# Side-chain changes in an antibody Fv against an Immunity protein 35 domain-containing protein

The site on this bacterial Immunity protein 35 domain-containing protein posed a mixed chemical problem. Its helices, strands and loops presented nonpolar side chains alongside charged groups and exposed backbone, so a binder had to cover oily surface while compensating polar groups for the water they lost. All structures and effects on binding described here were computed rather than measured.

Target sequence: MAEIASTETVLEGRWLSSGGTVHADDVALRIQRLIDHHLKFVASRDGGWAKLYRDPVDGRFWELSYPMSEMHGGGPPRLESISAAILRTRYGNAEV

Starting Fv: VH: QITLKESGPTLVKPTQTLTLTCTFSGFSLSTSRFGVSWIRQPPGKALEWLASILLGVLKLYNPSLKSRLTVTKDTSKNQVVLTMTNMDPVDTATYYCARDSLFAFDYWGQGTLVTVSS VL: DIQMTQSPSSLSTSVGDRVTITCRASQDIRKYLAWYQQKPGKAPKLLIYDASTLQSGVASRFSGSGSGTDFTFTISSLQPEDVATYFCQQDKSYPLTFGQGTKLEIK

Folding the sequences together gives this model.
């Protein structure tokens, strides 16, 4: 019953432009649903611009970030599985 | 068999620092699944989550108390230590350590009542 | 933070009765809710996790249901040993938070 396959390590959302409007692609919508309904929120860093989640099915940690944060609304989201070593480095001063 | 047990002082004076040790067996903090959490319960009141250590490396603190709390581990002794500074009579509570299974707190220590008074 | 509100705060009923306790979350927590039993002077005991999954070794008269924000805990036929305080807890987001408890007594 995996919401995220064990082989998936990065989900990268994009904004699409159609008829002068901007909307989320399927991956961006999937990221939003995963963080709202599946992933467990753990902590944040960078004033909330990076957020750490945990997948309760397999225990992997996932970081939500905005690699194009200069865009309106912060740009599209990225969700990336991170290792224990990166977790220690990035979330040593985490905010709950 | 999974067990946890809290140890430390039962009486502290206001402004003192509380140090509690959780000694556990039957699981390891180095696994990706389990953590150890500290929870307290003032007499007759709700449980309050204080802190967790996850994956043996990630330390999380209740933001209302974050400046006062520190959690550390000793993996070789299967121990987690909670330190809480500047104790006040309102901090009088039973303090528990519990295993975090990603789904719930599935095993709890017996708890230790800590009274803060002059 | 996600606030958990239980009702009722106390309940007095007879052996054999069906007991229902509710828990409401201030935000959508899906099914990431646990129920605990706590007897006086004892640590909480996990009964149910993921809203409806019975913990191993827990009697089948205990059950839970719900998702989103509204959750129900049920004892199908109250036994004398079920006198305790019952707590819900959300496990969707840190900080992890608990309901204020429901004290169950026998008439």

The prefixes H: and L: mark the binder's heavy and light chains, each numbered sequentially, and unprefixed residues belong to the target. Each variant was made from the best design so far and compared with it.

## H:leucine 58 to methionine, L:tyrosine 32 to glutamine, L:tyrosine 94 to phenylalanine

H:Leu58 in CDR-H2 rested against Phe61 and Leu87. L:Tyr32 in CDR-L1 hydrogen-bonded to the His38 backbone and touched Lys40 and Pro56. L:Tyr94 in CDR-L3 paired with the Phe41 backbone and touched Val42 and Val96.

The predicted interaction between the target and this variant suffered greatly. No reliable binding geometry emerged, leaving the responsible change unidentified, and the starting design was kept.

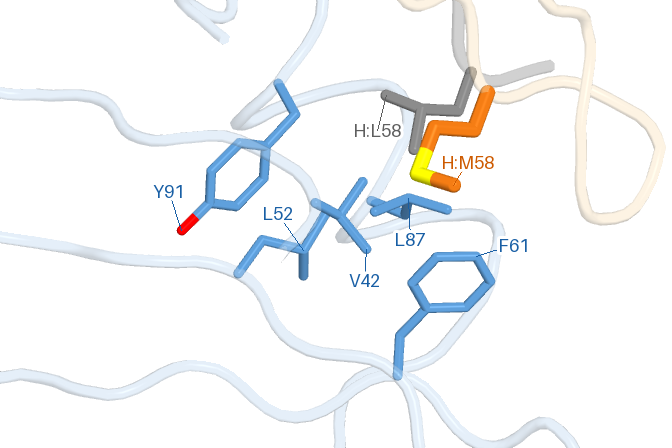
H:leucine 58 to methionine is overlaid on the earlier pose near Phe61 and Leu87, with the old side chain gray, the new one orange and target residues blue. Here and below, any dashes link polar atoms that lie close in one sampled model; the text counts only contacts that most of the models share.

## H:arginine 33 to lysine, H:glycine 56 to glutamate, L:tyrosine 32 to phenylalanine

H:Arg33 in CDR-H1 grazed Arg54, H:Gly56 in CDR-H2 had no persistent contact, and L:Tyr32 met His38, Lys40 and Pro56.

On evaluation, the variant was predicted to bind more tightly than the starting design, and all three changes were carried forward. H:Lys33 hydrogen-bonded to Arg54 through its own backbone, while H:Glu56 found no steady partner. L:Phe32 lost His38 but stayed against Lys40 and Pro56, suggesting that the hydroxyl was dispensable. The hydrogen bond from L:Arg30 moved from the backbone of His37 to its side chain. No single change could be credited.

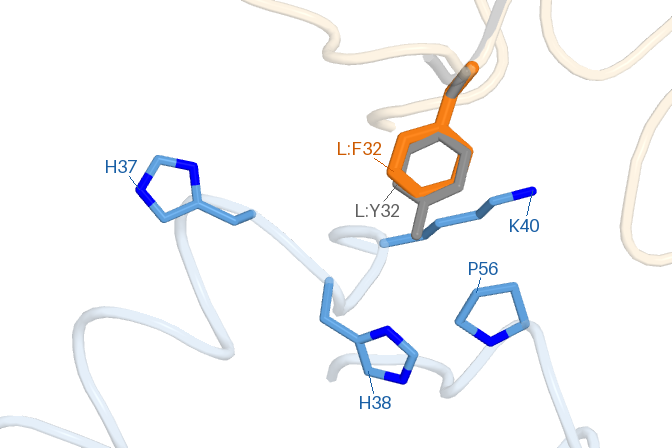
L:tyrosine 32 to phenylalanine is shown with His37, His38, Lys40 and Pro56.

## H:leucine 102 to methionine, L:phenylalanine 32 to glutamine, L:tyrosine 94 to leucine

H:Leu102 in CDR-H3 bonded to Lys40 through its backbone and lay against Arg54, Pro56 and Gly59. L:Phe32 covered Lys40 and Pro56, and L:Tyr94 engaged Phe41, Val42 and Val96.

Once these changes were introduced, predicted binding became far weaker, and they were dropped. The complex could not be modelled with confidence. Removing two aromatic rings may have cost too much nonpolar packing.

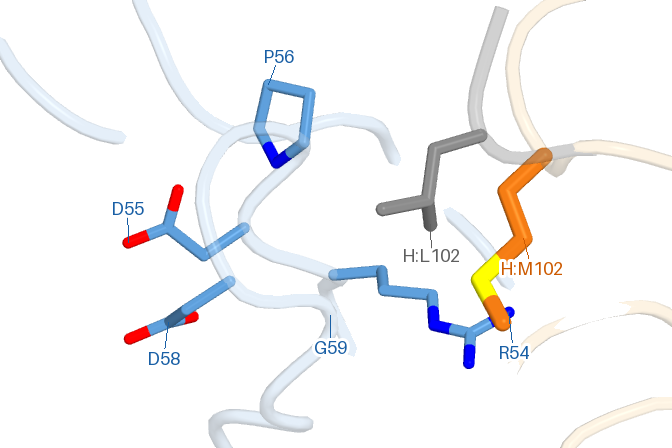
H:leucine 102 to methionine is overlaid on the earlier pose near Arg54, Pro56 and Gly59.

## H:leucine 58 to aspartate, H:phenylalanine 103 to valine, L:serine 93 to glycine

H:Leu58 now touched Leu52 and Phe61, H:Phe103 in CDR-H3 brushed Lys40 and Pro56, and L:Ser93 in CDR-L3 leaned on Phe41.

The computed interaction suffered severely, and the variant was discarded. Its placement was uncertain, but a carboxylate among nonpolar side chains would plausibly shed water without gaining a partner.

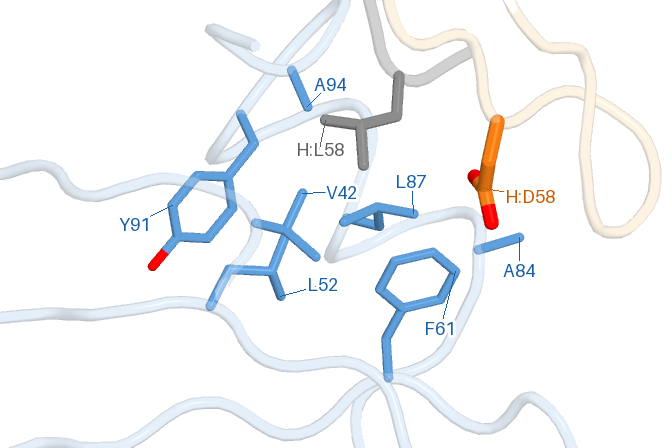
H:leucine 58 to aspartate is shown with Leu52, Phe61, Leu87 and Tyr91.

## H:leucine 102 to glutamine, L:arginine 30 to serine, L:aspartate 91 to glutamine

H:Leu102 contacted Lys40, Arg54, Pro56 and Gly59. L:Arg30 in CDR-L1 hydrogen-bonded to His37, and L:Asp91 in CDR-L3 formed a salt bridge with Lys40.

The resulting Fv was predicted to be a far looser binder than the best design so far, which was retained. In a shifted pose, both glutamines bonded to Lys40 through their backbones, and L:Ser30 bonded to the His37 backbone. The salt bridge disappeared, as did several other contacts, including that of L:Phe32 with Pro56. Leaving Lys40 without its countercharge probably contributed.

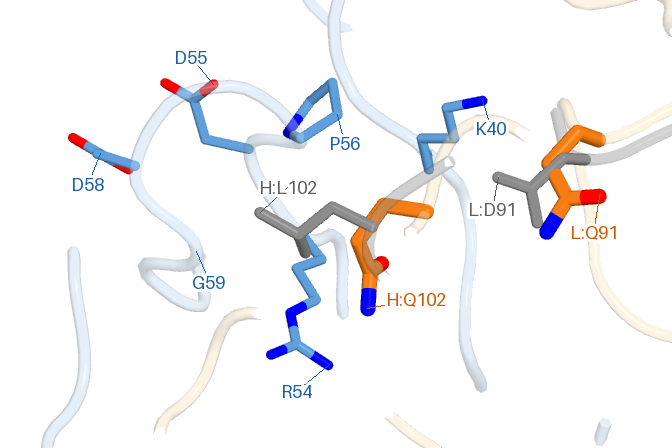
H:leucine 102 to glutamine and L:aspartate 91 to glutamine are shown with Lys40, Arg54 and Pro56.

## H:leucine 54 to phenylalanine, H:valine 57 to tyrosine, L:lysine 92 to tryptophan

In CDR-H2, H:Leu54 touched Phe61 and H:Val57 touched Arg88. L:Lys92 in CDR-L3 hydrogen-bonded to the backbones of Ile35 and Leu39, while its main chain paired with that of Phe41.

With these changes, the Fv became a much weaker binder in the prediction, and none was kept. No dependable pose was found, so crowding by three larger side chains remained a conjecture.

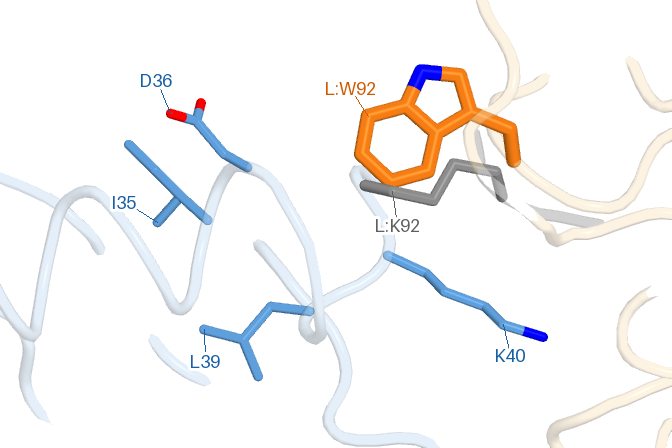
L:lysine 92 to tryptophan is shown with Ile35, Asp36, Leu39 and Lys40.

## H:leucine 102 to isoleucine, L:lysine 92 to alanine, L:tyrosine 94 to leucine

H:Leu102 sat against Arg54, Pro56 and Gly59. L:Lys92 and L:Tyr94 both made main-chain hydrogen bonds with Phe41.

The modelled interaction suffered heavily, and the variant was set aside. H:Ile102 preserved the leucine's contacts, but L:Ala92 only grazed Phe41, L:Leu94 held only Val96, and L:Arg30 lost its bond to His37. New bonds from H:Ser32 to Arg54 and Gly59 apparently could not offset the unpairing of CDR-L3 from the target strand.

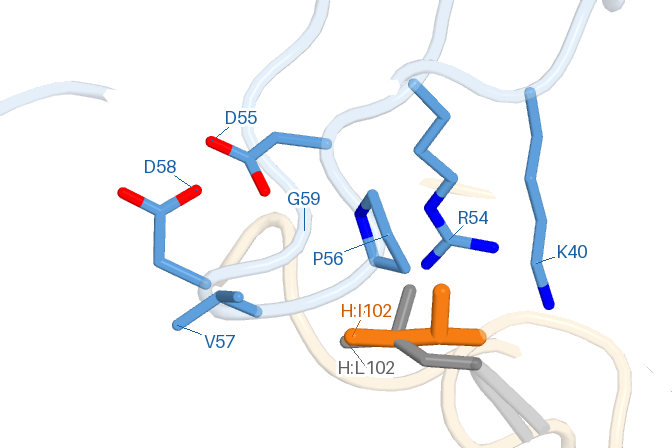
H:leucine 102 to isoleucine is shown with Lys40, Arg54, Pro56 and Gly59.

## H:leucine 55 to tyrosine, H:valine 57 to phenylalanine, H:leucine 102 to lysine

H:Leu55 in CDR-H2 touched Phe61 and Ala84, H:Val57 met Arg88, and H:Leu102 lay beside Arg54, Pro56 and Gly59.

This combination gave a far looser predicted binder and was not adopted. H:Tyr55 kept both partners, and H:Phe57 added Ala84 and Leu87. H:Lys102 retained the backbone bond to Lys40 but packed only against Pro56, and the contact of H:Leu58 with Leu52 was lost. A positive charge near Lys40 and Arg54 was probably unfavorable, although the larger rings may also have contributed.

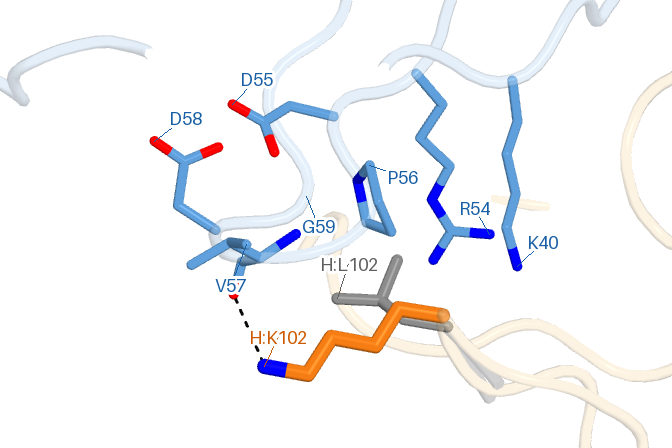
H:leucine 102 to lysine is shown with Lys40, Arg54 and Pro56.

## L:arginine 30 to lysine

L:Arg30 lay against His37, a helix residue, and hydrogen-bonded to it.

Once lysine was introduced, the Fv became a far weaker predicted binder, so arginine stayed. L:Lys30 still touched His37 but made no hydrogen bond. Because this lone change preserved the charge, the reach and multiple donors of the guanidinium group were probably what mattered.

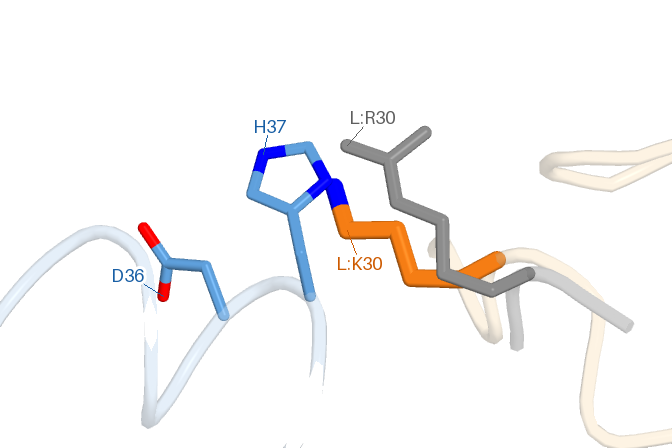
L:arginine 30 to lysine is shown with Asp36 and His37.

## H:leucine 58 to serine, H:lysine 59 to valine, L:lysine 92 to leucine

H:Leu58 contacted Leu52 and Phe61, its CDR-H2 neighbor H:Lys59 skimmed Ala94, and L:Lys92 bonded to Ile35, Leu39 and Phe41.

The predicted interaction deteriorated sharply, and the changes were dropped. No trustworthy pose was available to explain this, though a small polar serine would be expected to cover the nonpolar patch poorly.

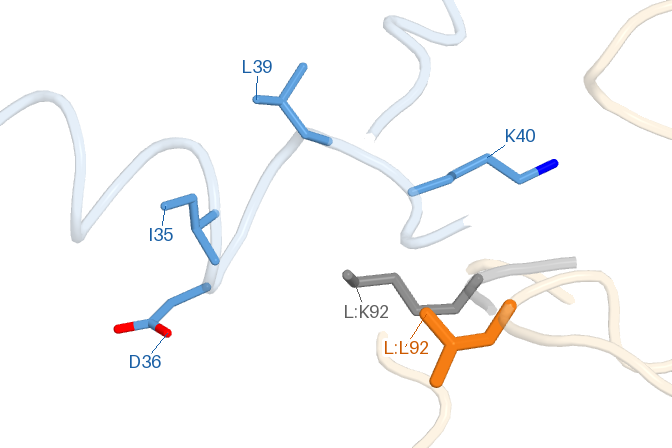
L:lysine 92 to leucine is shown with Ile35, Asp36, Leu39 and Lys40.

## H:leucine 55 to alanine, L:lysine 92 to glutamate, L:serine 93 to isoleucine

H:Leu55 spanned Phe61 and Ala84, while L:Lys92 and L:Ser93 both engaged Phe41.

The resulting variant was computed to bind much more loosely and was not retained. H:Ala55 reached only Phe61, and neither L:Glu92 nor L:Ile93 kept a stable contact. Disengagement of this part of CDR-L3 again seemed a likely cause, despite new hydrogen bonds from H:Lys33 and L:Arg30.

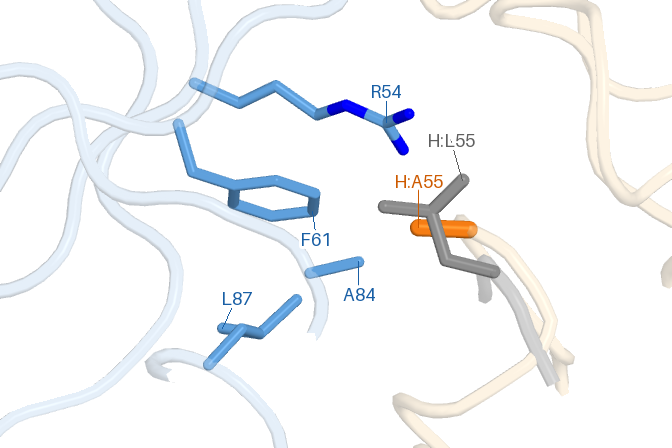
H:leucine 55 to alanine is shown with Phe61, Ala84 and Leu87.

## H:leucine 54 to serine, H:valine 57 to aspartate, L:serine 93 to asparagine

H:Leu54, H:Val57 and L:Ser93 rested on Phe61, Arg88 and Phe41, respectively.

After these changes, modelled binding became far weaker, and the best design so far stood. L:Asn93 still touched Phe41, but H:Ser54 and H:Asp57 made only glancing contacts, and H:Leu55 left Phe61. H:Glu56 gained a salt bridge with Arg54 and contact with Phe61, which apparently did not repay the lost nonpolar packing.

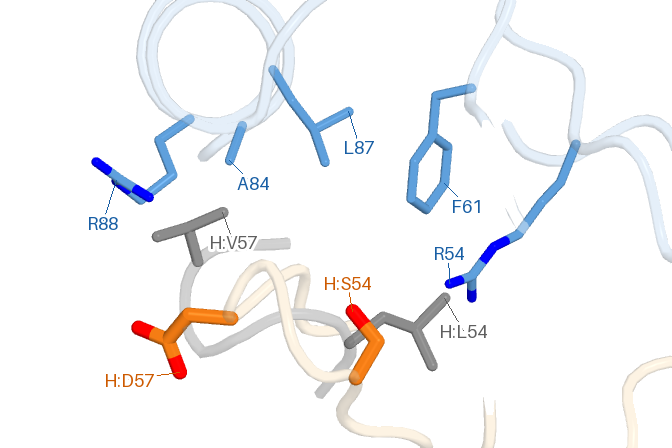
H:valine 57 to aspartate and H:leucine 54 to serine are shown with Arg54, Phe61 and Arg88.

## H:phenylalanine 103 to glycine

H:Phe103 made only marginal contact with Lys40 and Pro56.

The predicted interaction benefited, and the change was carried forward. H:Gly103 had no steady contact, but the H:Ser32 backbone gained a hydrogen bond to Arg54, while H:Leu102 lost Gly59. The benefit was probably indirect: removing a bulky ring may have let neighboring loops settle differently.

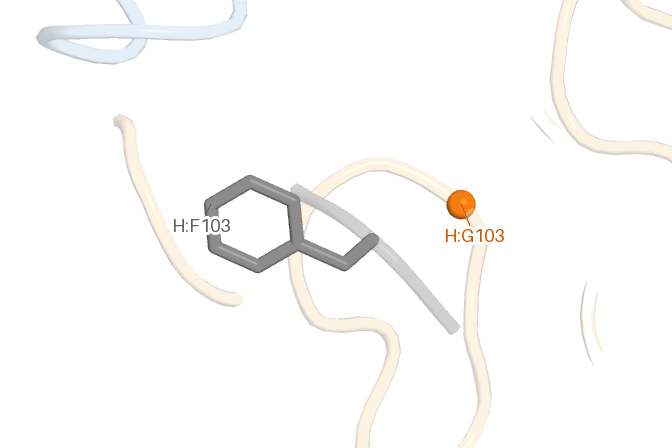
H:phenylalanine 103 to glycine is shown with the earlier binder overlaid on the variant's pose and no target residue close enough to draw.

## H:phenylalanine 34 to glutamate, H:serine 101 to tyrosine, L:lysine 92 to valine

H:Phe34 in CDR-H1 brushed Arg54, and H:Ser101 in CDR-H3 had no lasting contact. By this stage, L:Lys92 retained only its main-chain pairing with Phe41.

The resulting Fv was predicted to be a tighter binder than the best design so far and replaced it. L:Val92 kept the pairing, consistent with valine's preference for extended backbones. H:Lys33 gained a bond to the Val57 backbone and contact with Asp58, and L:Arg30 gained a bond to the Leu39 backbone. Neither H:Glu34 nor H:Tyr101 steadily touched the target, and the contacts did not reveal which change helped.

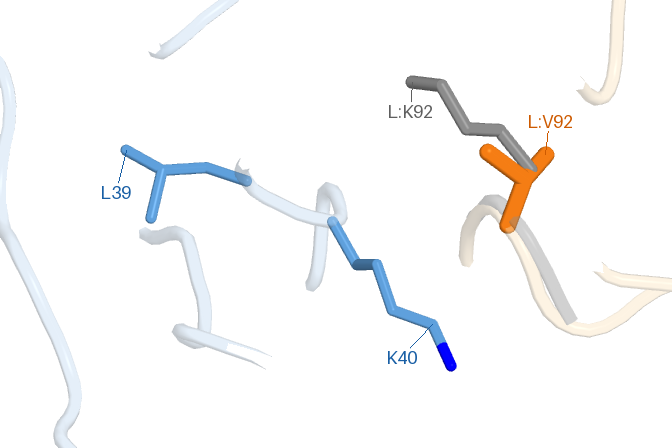
L:lysine 92 to valine is shown with Leu39 and Lys40.

## H:leucine 58 to valine, L:aspartate 91 to lysine, L:serine 93 to leucine

H:Leu58 sat among Leu52, Phe61 and Tyr91. L:Asp91 held Lys40 by a salt bridge and a backbone hydrogen bond, and L:Ser93 touched Phe41.

Once these changes were made, predicted binding became far weaker, and they were discarded. The pose was unresolved, but repulsion between L:Lys91 and Lys40 was a plausible contributor.

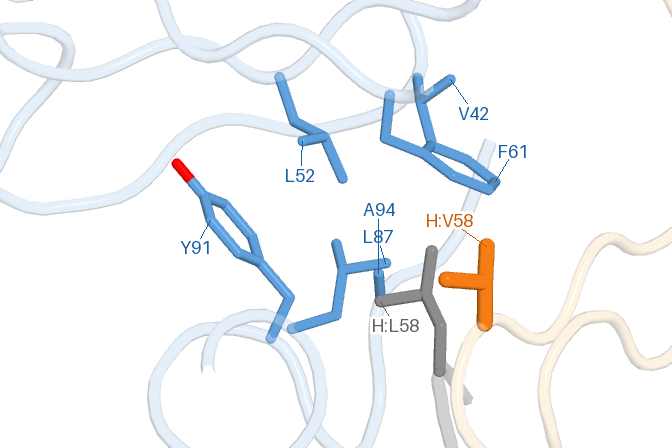
H:leucine 58 to valine is shown with Leu52, Phe61 and Tyr91.

## The final design and the preferences of the site

The best design overall combined H:Lys33, H:Glu34, H:Glu56, H:Tyr101, H:Gly103, L:Phe32 and L:Val92. It was predicted to bind far better than the starting Fv, through a confidently modelled interface.

Final Fv: VH: QITLKESGPTLVKPTQTLTLTCTFSGFSLSTSKEGVSWIRQPPGKALEWLASILLEVLKLYNPSLKSRLTVTKDTSKNQVVLTMTNMDPVDTATYYCARDYLGAFDYWGQGTLVTVSS VL: DIQMTQSPSSLSTSVGDRVTITCRASQDIRKFLAWYQQKPGKAPKLLIYDASTLQSGVASRFSGSGSGTDFTFTISSLQPEDVATYFCQQDVSYPLTFGQGTKLEIK

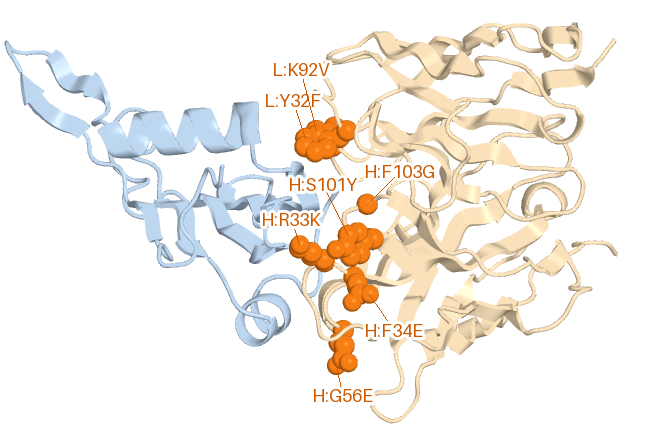
The whole final complex is shown with the target pale blue, the binder pale orange and side chains that differ from the start as orange spheres.

In the light chain, the predictions favored main-chain pairing of L:Val92 and L:Tyr94 with Phe41, with small L:Ser93 between them. Around this pairing they favored the L:Asp91 carboxylate opposite Lys40, an aromatic ring such as L:Phe32 over Lys40 and Pro56, and L:Arg30 donating hydrogen bonds near His37.

In the heavy chain, they favored aliphatic H:Leu54, H:Leu55, H:Val57 and H:Leu58 over Phe61 and the nearby helix, H:Leu102 against Arg54 and Pro56, and glycine at H:103. H:Ser32 and H:Lys33 supplied hydrogen bonds along the stretch from Arg54 to Gly59, while H:Trp49, H:Leu60, H:Pro63 and L:Pro95 surrounded Val96.

The predictions disfavored polar, smaller or aromatic replacements in the aliphatic CDR-H2 cluster, loss of the acid or added positive charge near Lys40, and changes that unpaired CDR-L3. Only the preferences for arginine over lysine at L:30 and glycine over phenylalanine at H:103 rested on isolated changes; the rest were inferred from contacts and from changes made together.